# A helical minibinder for a bacterial HD domain protein

The target is an HD domain-containing protein from Pseudomonadota, and the sequence used here may represent a single domain of it. Its binding site is a mostly helical surface, with adjoining loops, on which leucines and alanines lie among charged and polar side chains.

Target sequence: MTPRSIQEIRDPGLEAQVEPLYGAGLPYHNFQHAIDTINAAEHITRRCMEEGIRVDHEVVYYALLFHDAGFRENHAALGFATKEAYSADLAALQLGARDVLRRTIDKVVAAILSTHKEASFVTVEQKTVRAADLSGLAADYDTFVKNSADLKTEHEMFNSTILTWREWVNHTSGTIRFYLSQEIRLTSYFVNAMGESAFHQAVRMNLERLVAEA

Starting binder, 70 residues: DDDDNEYFIRALLDRIKFAFDILEEFLENHRRRRRRRRRRRRFSRSERRLLIRILKRIITLIRMYRAAVR

The two are predicted to dock like this:
Amino acid sequence: MTPRSIQEIRDPGLEAQVEPLYGAGLPYHNFQHAIDTINAAEHITRRCMEEGIRVDHEVVYYALLFHDAGFRENHAALGFATKEAYSADLAALQLGARDVLRRTIDKVVAAILSTHKEASFVTVEQKTVRAADLSGLAADYDTFVKNSADLKTEHEMFNSTILTWREWVNHTSGTIRFYLSQEIRLTSYFVNAMGESAFHQAVRMNLERLVAEA
Amino acid sequence: DDDDNEYFIRALLDRIKFAFDILEEFLENHRRRRRRRRRRRRFSRSERRLLIRILKRIITLIRMYRAAVR
Repeated sequence: MTPRSIQEIRDPGLEAQVEPLYGAGLPYHNFQHAIDTINAAEHITRRCMEEGIRVDHEVVYYALLFHDAGFRENHAALGFATKEAYSADLAALQLGARDVLRRTIDKVVAAILSTHKEASFVTVEQKTVRAADLSGLAADYDTFVKNSADLKTEHEMFNSTILTWREWVNHTSGTIRFYLSQEIRLTSYFVNAMGESAFHQAVRMNLERLVAEA
Repeated sequence: DDDDNEYFIRALLDRIKFAFDILEEFLENHRRRRRRRRRRRRFSRSERRLLIRILKRIITLIRMYRAAVR
């Protein structure tokens, strides 16, 4: 029996319950971003299936749906060390109330935690969630720039500041180079024949163009 | 400023509603399990733990809301 695709697993009722956690939304870390990462994961898991890599699609779906749900609020006031830990807790409560198996919930929590910038990501599900979450860096340049502009607006909101585009590019370049230093090693897309990943190559090209045009 | 405070208050209200929706779903699923088994059933140990987590979250969020609106 072929595993259900992520699109077949999607649960509109659950999505309607989760959407208000994102609210009117941050410029980038909003509900549409969560949905975009789920759509990216559909493509990634299809590639995994073609390469014989078994992925628990339910875990990936739940993790991506919830992974930024805790970003609107002061997680520390609720006793959470990180926004990702708070997001994972929201997932655990909702999935527990829906009688999802504890083993599945534990995997979802671990995958959400793996979306933290500095987190390790070792399981296939964690790698899939991480890859999906970062997929926008490898998008076409216009999408990449739009995402970057939304992240700039978000940064300015949280820091009560205004940056020029050049100042923002200098700032965000460091973050993107950090992500380029990491290896996902999930599918052939993340490793090419020259020992480089097609993902990293696309991200590098976007970054180089961003810097050149700043 | 007042716009930032309103943003956080609205986020708290959304979260309080989410927690009550979780509680409602938890209780409905418990009732559904009882009907399916055709007998009265107490909460299991794991169900009690989850219920307590949900209730504690609601209480914490309400306290935070009260503090924010003074």

The binder meets this site with two helices. Its first helix runs from the target loop bearing R72 and E73, across target L21, L90, L93 and Q94, to target A97, R98 and D99. Its second helix lies against target G96, L93, F80 and L78, and binder R53 and R57 form salt bridges with target D89.

All structures and binding outcomes described here are computational estimates, and none has been measured. Each candidate is an edit of the incumbent, the best binder design up to that point.

## 1. R10Y

With R10Y, predicted affinity falls sharply, and the starting design remains the incumbent. Binder R10, on the first helix, only grazes target R72, yet the tyrosine variant cannot be placed on the target with confidence. So marginal a contact does not explain the size of the loss.

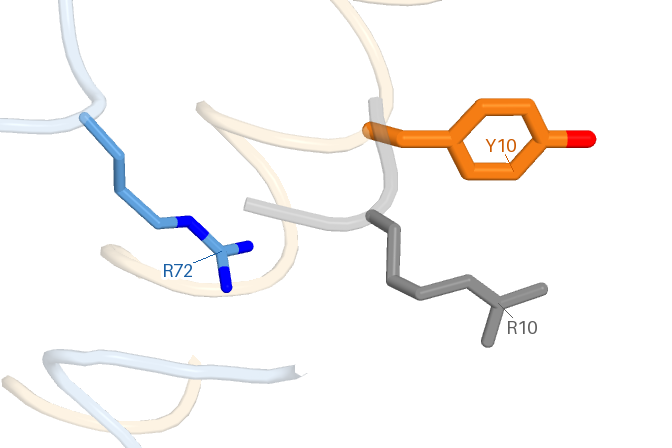
R10Y is shown near target R72, with the old side chain in gray, the new one in orange and the target residue in blue. These views use one predicted model apiece and draw its polar contacts as dashes; the text follows the consensus of the predictions, so the two can differ.

## 2. F18M

F18M is predicted to be severely damaging and is set aside. Binder F18, in the middle of the first helix, rests against target L21, L90 and Q94. With methionine there, no reliable bound arrangement emerges. Methionine is also hydrophobic, but it is narrow and flexible, which suggests that this leucine-lined patch favors the broad, rigid face of a ring.

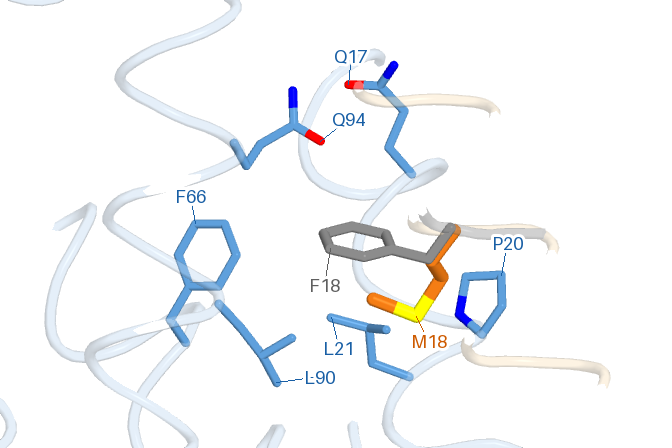
F18M is laid onto the earlier design's pose, among target Q17, P20, L21, F66, L90 and Q94.

## 3. A11L

Predicted affinity falls steeply with A11L, so alanine stays. Binder A11 sits on the first helix, just within reach of target R72 and E73, and the leucine variant has no dependable placement. A bulky nonpolar group may crowd this charged loop while offering it no polar partner.

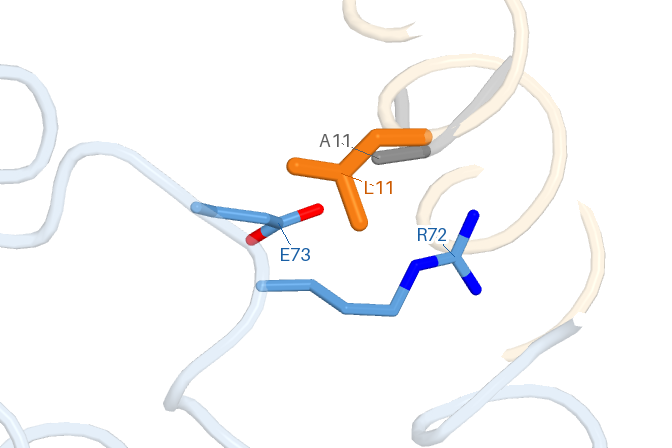
A11L is superimposed on the earlier design's pose beside target R72 and E73.

## 4. A11S

A11S is predicted to be advantageous, and this candidate becomes the incumbent. Where alanine merely brushes the loop, binder S11 forms a hydrogen bond with target R72. Binder Y7, a helical turn away, gains a hydrogen bond to the same arginine. Taken with the leucine result, this suggests a position that suits a small polar group: serine adds little volume, and its hydroxyl can accept a hydrogen bond from arginine.

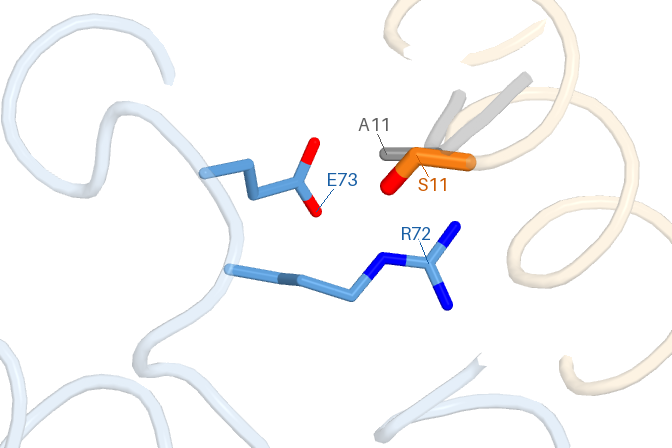
A11S appears with target R72 and E73.

## 5. F18A

F18A brings a large fall in predicted affinity and is not kept. In the incumbent, binder F18 lies against target Q17, L21, L90 and Q94, whereas the alanine variant yields no trustworthy model of the complex. A methyl group probably leaves most of this patch uncovered. The methionine and alanine results together point to the ring as an anchor.

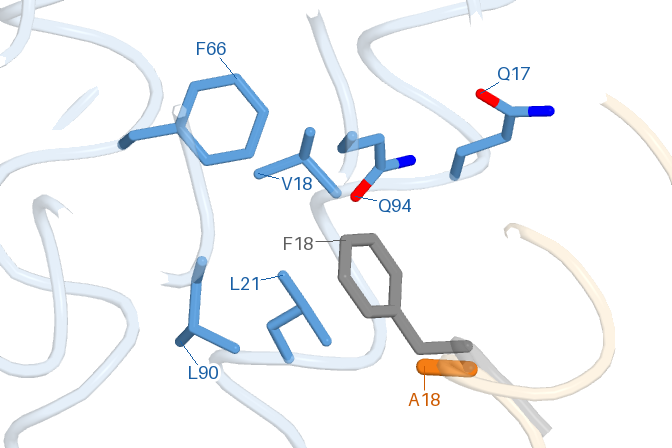
F18A is shown among target Q17, V18, L21, F66, L90 and Q94.

## 6. M64F

M64F is predicted to be damaging, and the incumbent stands. Binder M64, toward the end of the second helix, contacts target L78. Phenylalanine keeps that contact and also reaches target A77, so lost contacts do not account for the result. A flexible methionine may simply fit this surface more comfortably than a rigid ring.

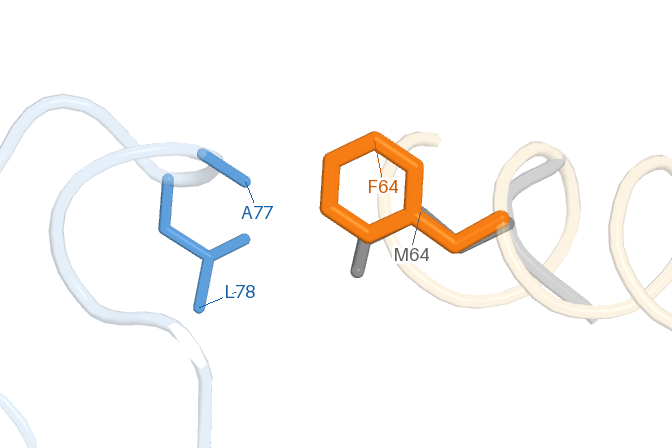
M64F is drawn next to target A77 and L78.

## 7. E25I

E25I is predicted to be tolerated, with no clear gain to displace the incumbent. Binder E25, on the first helix, hydrogen-bonds to target Q94 and lies along target R98, with which it forms a salt bridge. Isoleucine replaces these polar interactions with packing against target A97 and R98.

Elsewhere, binder N29 gains a hydrogen bond to target D99, while binder Y7 loses its bond to target R72 and binder F26 loses contact with target A97. The changes appear to balance. Exposed salt bridges often contribute little net stability, because both partners are already well solvated when apart.

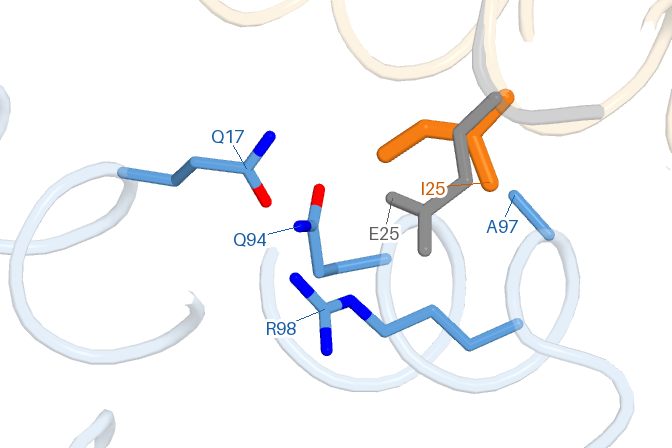
E25I is shown with target Q17, Q94, A97 and R98.

## 8. S46Y

With S46Y, predicted affinity rises, and the incumbent now carries A11S+S46Y. Binder S46, near the start of the second helix, makes no consistent contact with the target. Tyrosine reaches across to rest against target R102. Aromatic rings pair well with both the aliphatic stem and the flat, charged head of arginine, so the gain plausibly comes from extending the interface at this edge.

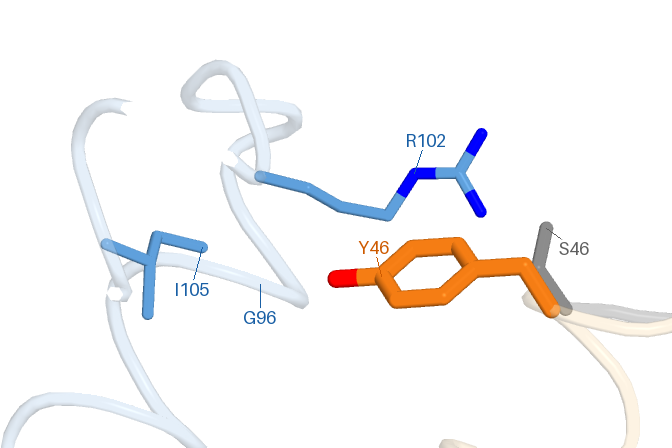
S46Y appears beside target G96, R102 and I105.

## 9. E25T

E25T leaves predicted affinity essentially unchanged and is not adopted. Binder T25 gives up glutamate's hydrogen bond to target Q94 and its salt bridge to target R98, and sits against target A97 and R98. Binder N29 also comes into contact with target D99. As with isoleucine, a neutral, branched side chain seems able to stand in for the charged one.

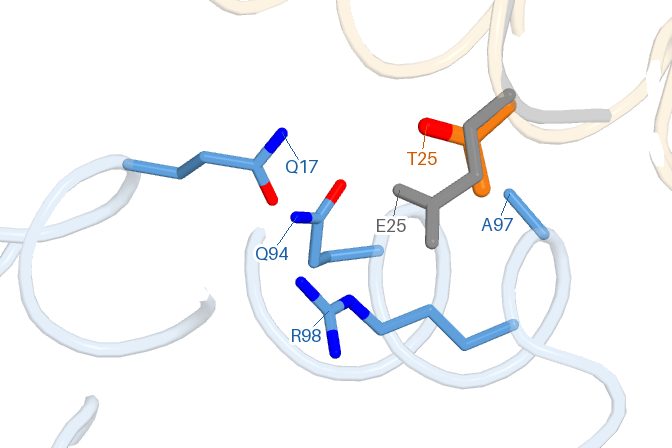
E25T is drawn with target Q17, Q94, A97 and R98.

## 10. M64A

M64A is predicted to be highly damaging, so methionine is retained. Binder M64 leans on target L78, but alanine holds no lasting contact with the target. The large loss suggests that this hydrophobic contact secures the end of the second helix. That reading also fits phenylalanine, which still reaches target L78 and carries a smaller penalty.

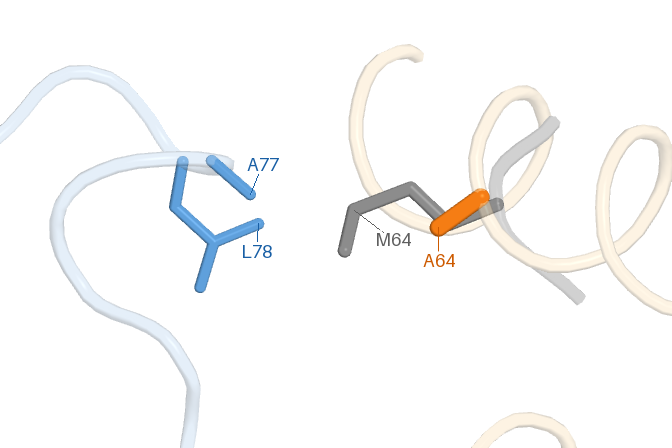
M64A is shown opposite target A77 and L78.

## 11. E25D

Predicted affinity falls with E25D, and the edit is dropped. Binder D25 keeps the salt bridge to target R98, hydrogen-bonds to target Q17 in place of Q94, and touches target A97. However, it no longer packs against target R98, as glutamate, isoleucine and threonine all do. The likely lesson is that nonpolar contact with this arginine matters more than pairing with its charge.

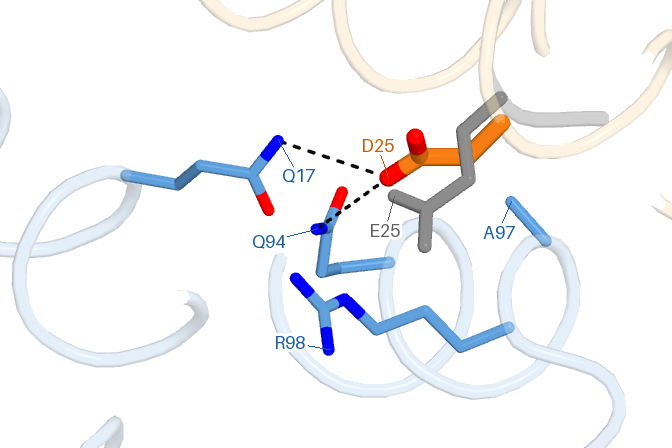
E25D appears among target Q17, Q94, A97 and R98.

## 12. L50V

L50V causes a steep fall in predicted affinity and is discarded. Binder L50, on the second helix, nestles against target L93 and G96, while the valine variant's position on the target is uncertain. Glycine has no side chain, so a partner must reach in to the target's backbone. Valine may be too short for this, and its branching close to the backbone also makes it a poorer helix former than leucine.

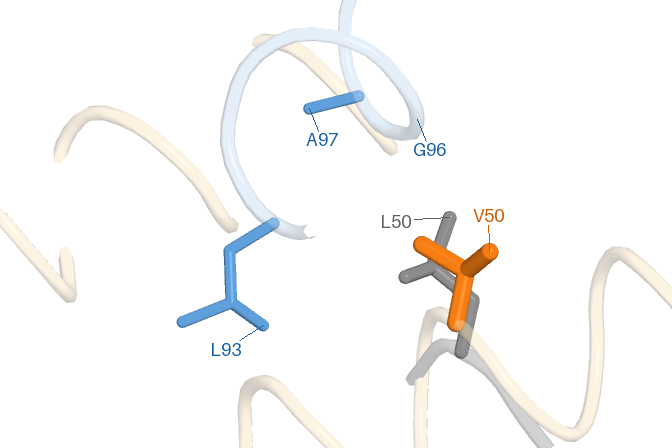
L50V is shown with target L93, G96 and A97.

## 13. I22S

I22S is predicted to be damaging, leaving the incumbent in place. Binder I22, a turn beyond F18, covers target L93 and Q94. Serine exchanges that packing for a hydrogen bond to target Q94. Binder F18 also picks up contact with target F66, and binder E25 with target A97. These additions apparently do not repay the loss of buried nonpolar surface near the center of the site.

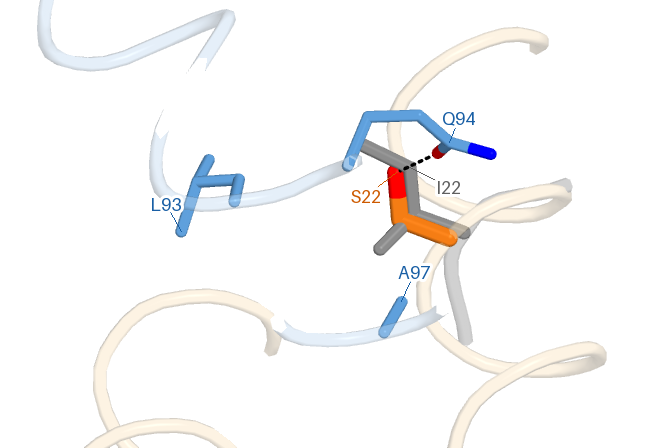
I22S is drawn beside target L93, Q94 and A97.

## 14. Y46V

With Y46V, predicted affinity falls, so tyrosine stays. Binder Y46 lies against target R102, whereas valine, like the original serine, finds no stable partner. Since a small polar residue and a small hydrophobic one both trail tyrosine, its advantage probably lies in reach and aromatic surface.

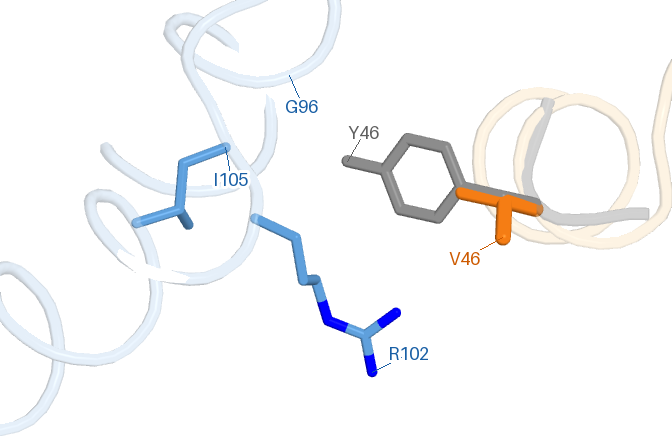
Y46V is shown near target G96, R102 and I105.

## 15. A68V

A68V is predicted to be tolerated but brings no clear benefit, and it is not carried forward. At this position, near the binder's C terminus on the second helix, neither alanine nor valine engages the target consistently. The extra hydrophobic bulk presumably has no target surface to bury.

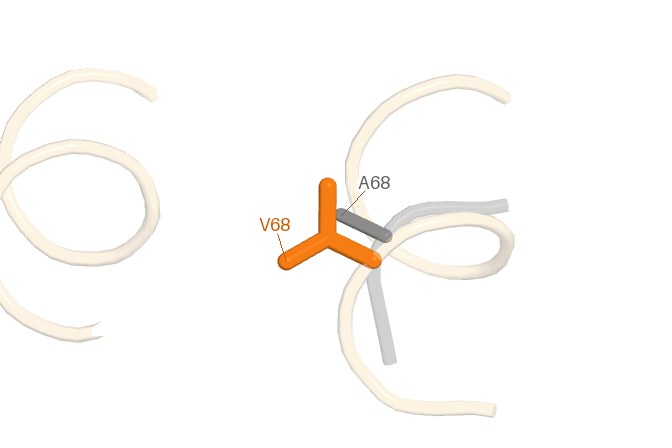
A68V is shown with no target residue close enough to be drawn.

## 16. L12M

Predicted affinity holds about level with L12M, and the incumbent keeps leucine. Binder L12, on the first helix, only skims target E73, and methionine does the same. Neither can pair with the glutamate's charge, which may be why the exchange matters so little.

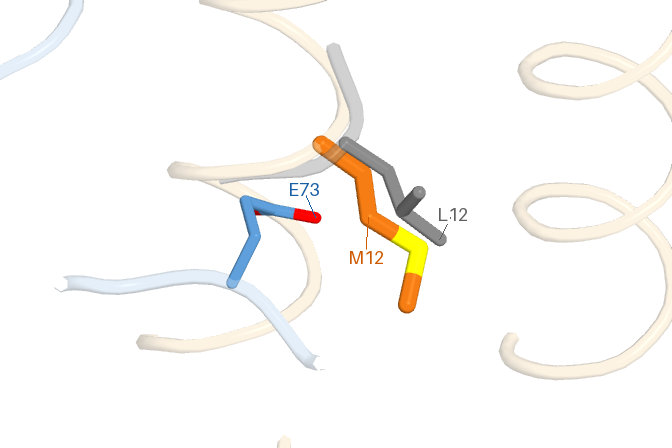
L12M appears next to target E73.

## 17. R15H

R15H is predicted to be advantageous and joins the incumbent. Binder R15, on the first helix, fits against target L21, E73 and Y86, with a salt bridge to E73 and a hydrogen bond to the backbone of target A69. Histidine keeps the packing partners but trades those polar links for hydrogen bonds to target Y86 and the backbone of target L21.

Other contacts adjust too. Binder S11 now presses against target R72, the backbone of binder L12 hydrogen-bonds to target E73, and binder R57 meets target Y86, while binder Y7 loses its hydrogen bond to target R72. The compact imidazole ring, which can both donate and accept hydrogen bonds, may let the helix settle more snugly against the loop.

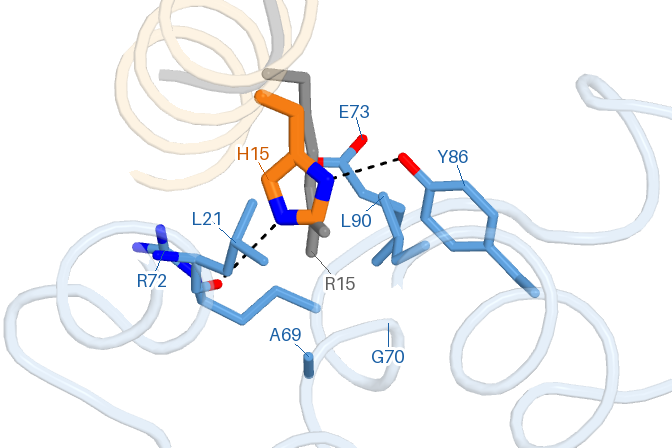
R15H is shown among target L21, A69, G70, R72, E73, Y86 and L90.

## The resulting design

The best design overall is A11S+R15H+S46Y. Its predicted affinity is far above that of the starting binder, and its interface is modelled with confidence.

Final sequence: DDDDNEYFIRSLLDHIKFAFDILEEFLENHRRRRRRRRRRRRFSRYERRLLIRILKRIITLIRMYRAAVR

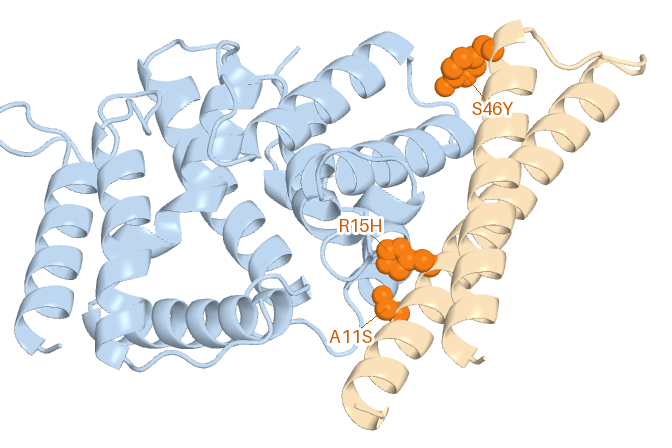
The whole final complex shows the target in pale blue and the binder in pale orange, with the side chains that differ from the start as orange spheres.

## What this target wants from a binder

The predictions favor a hydrophobic framework with closely matched shapes. Binder F18 supplies a ring over target L21 and L90, binder I22 and L50 supply aliphatic bulk around target L93, and binder M64 supplies a long, flexible chain against target L78. Smaller side chains fare worse at all of these positions, even in conservative exchanges such as F18M and L50V, and a ring at binder position 64 is also disfavored.

Around that framework, the predictions favor a small hydroxyl-bearing residue at binder position 11 for target R72, a compact hydrogen-bonding ring at position 15 for target L21 and Y86, and tyrosine at position 46 for target R102. They argue against leucine's bulk at position 11 and, for reasons the contacts leave unclear, against replacing binder R10 with tyrosine.

Binder position 25 can be charged or neutral, apparently so long as it packs against target R98, which aspartate does not. Positions 12 and 68 accept the mild changes tried. The salt bridges from binder D14 to target R72, binder R33 to target D99, and binder R53 and R57 to target D89 appear in both the starting and final models, but no candidate tests their worth. Overall, the predictions favor keeping the hydrophobic anchors intact and matching the size and reach of nearby polar side chains to the target's rim.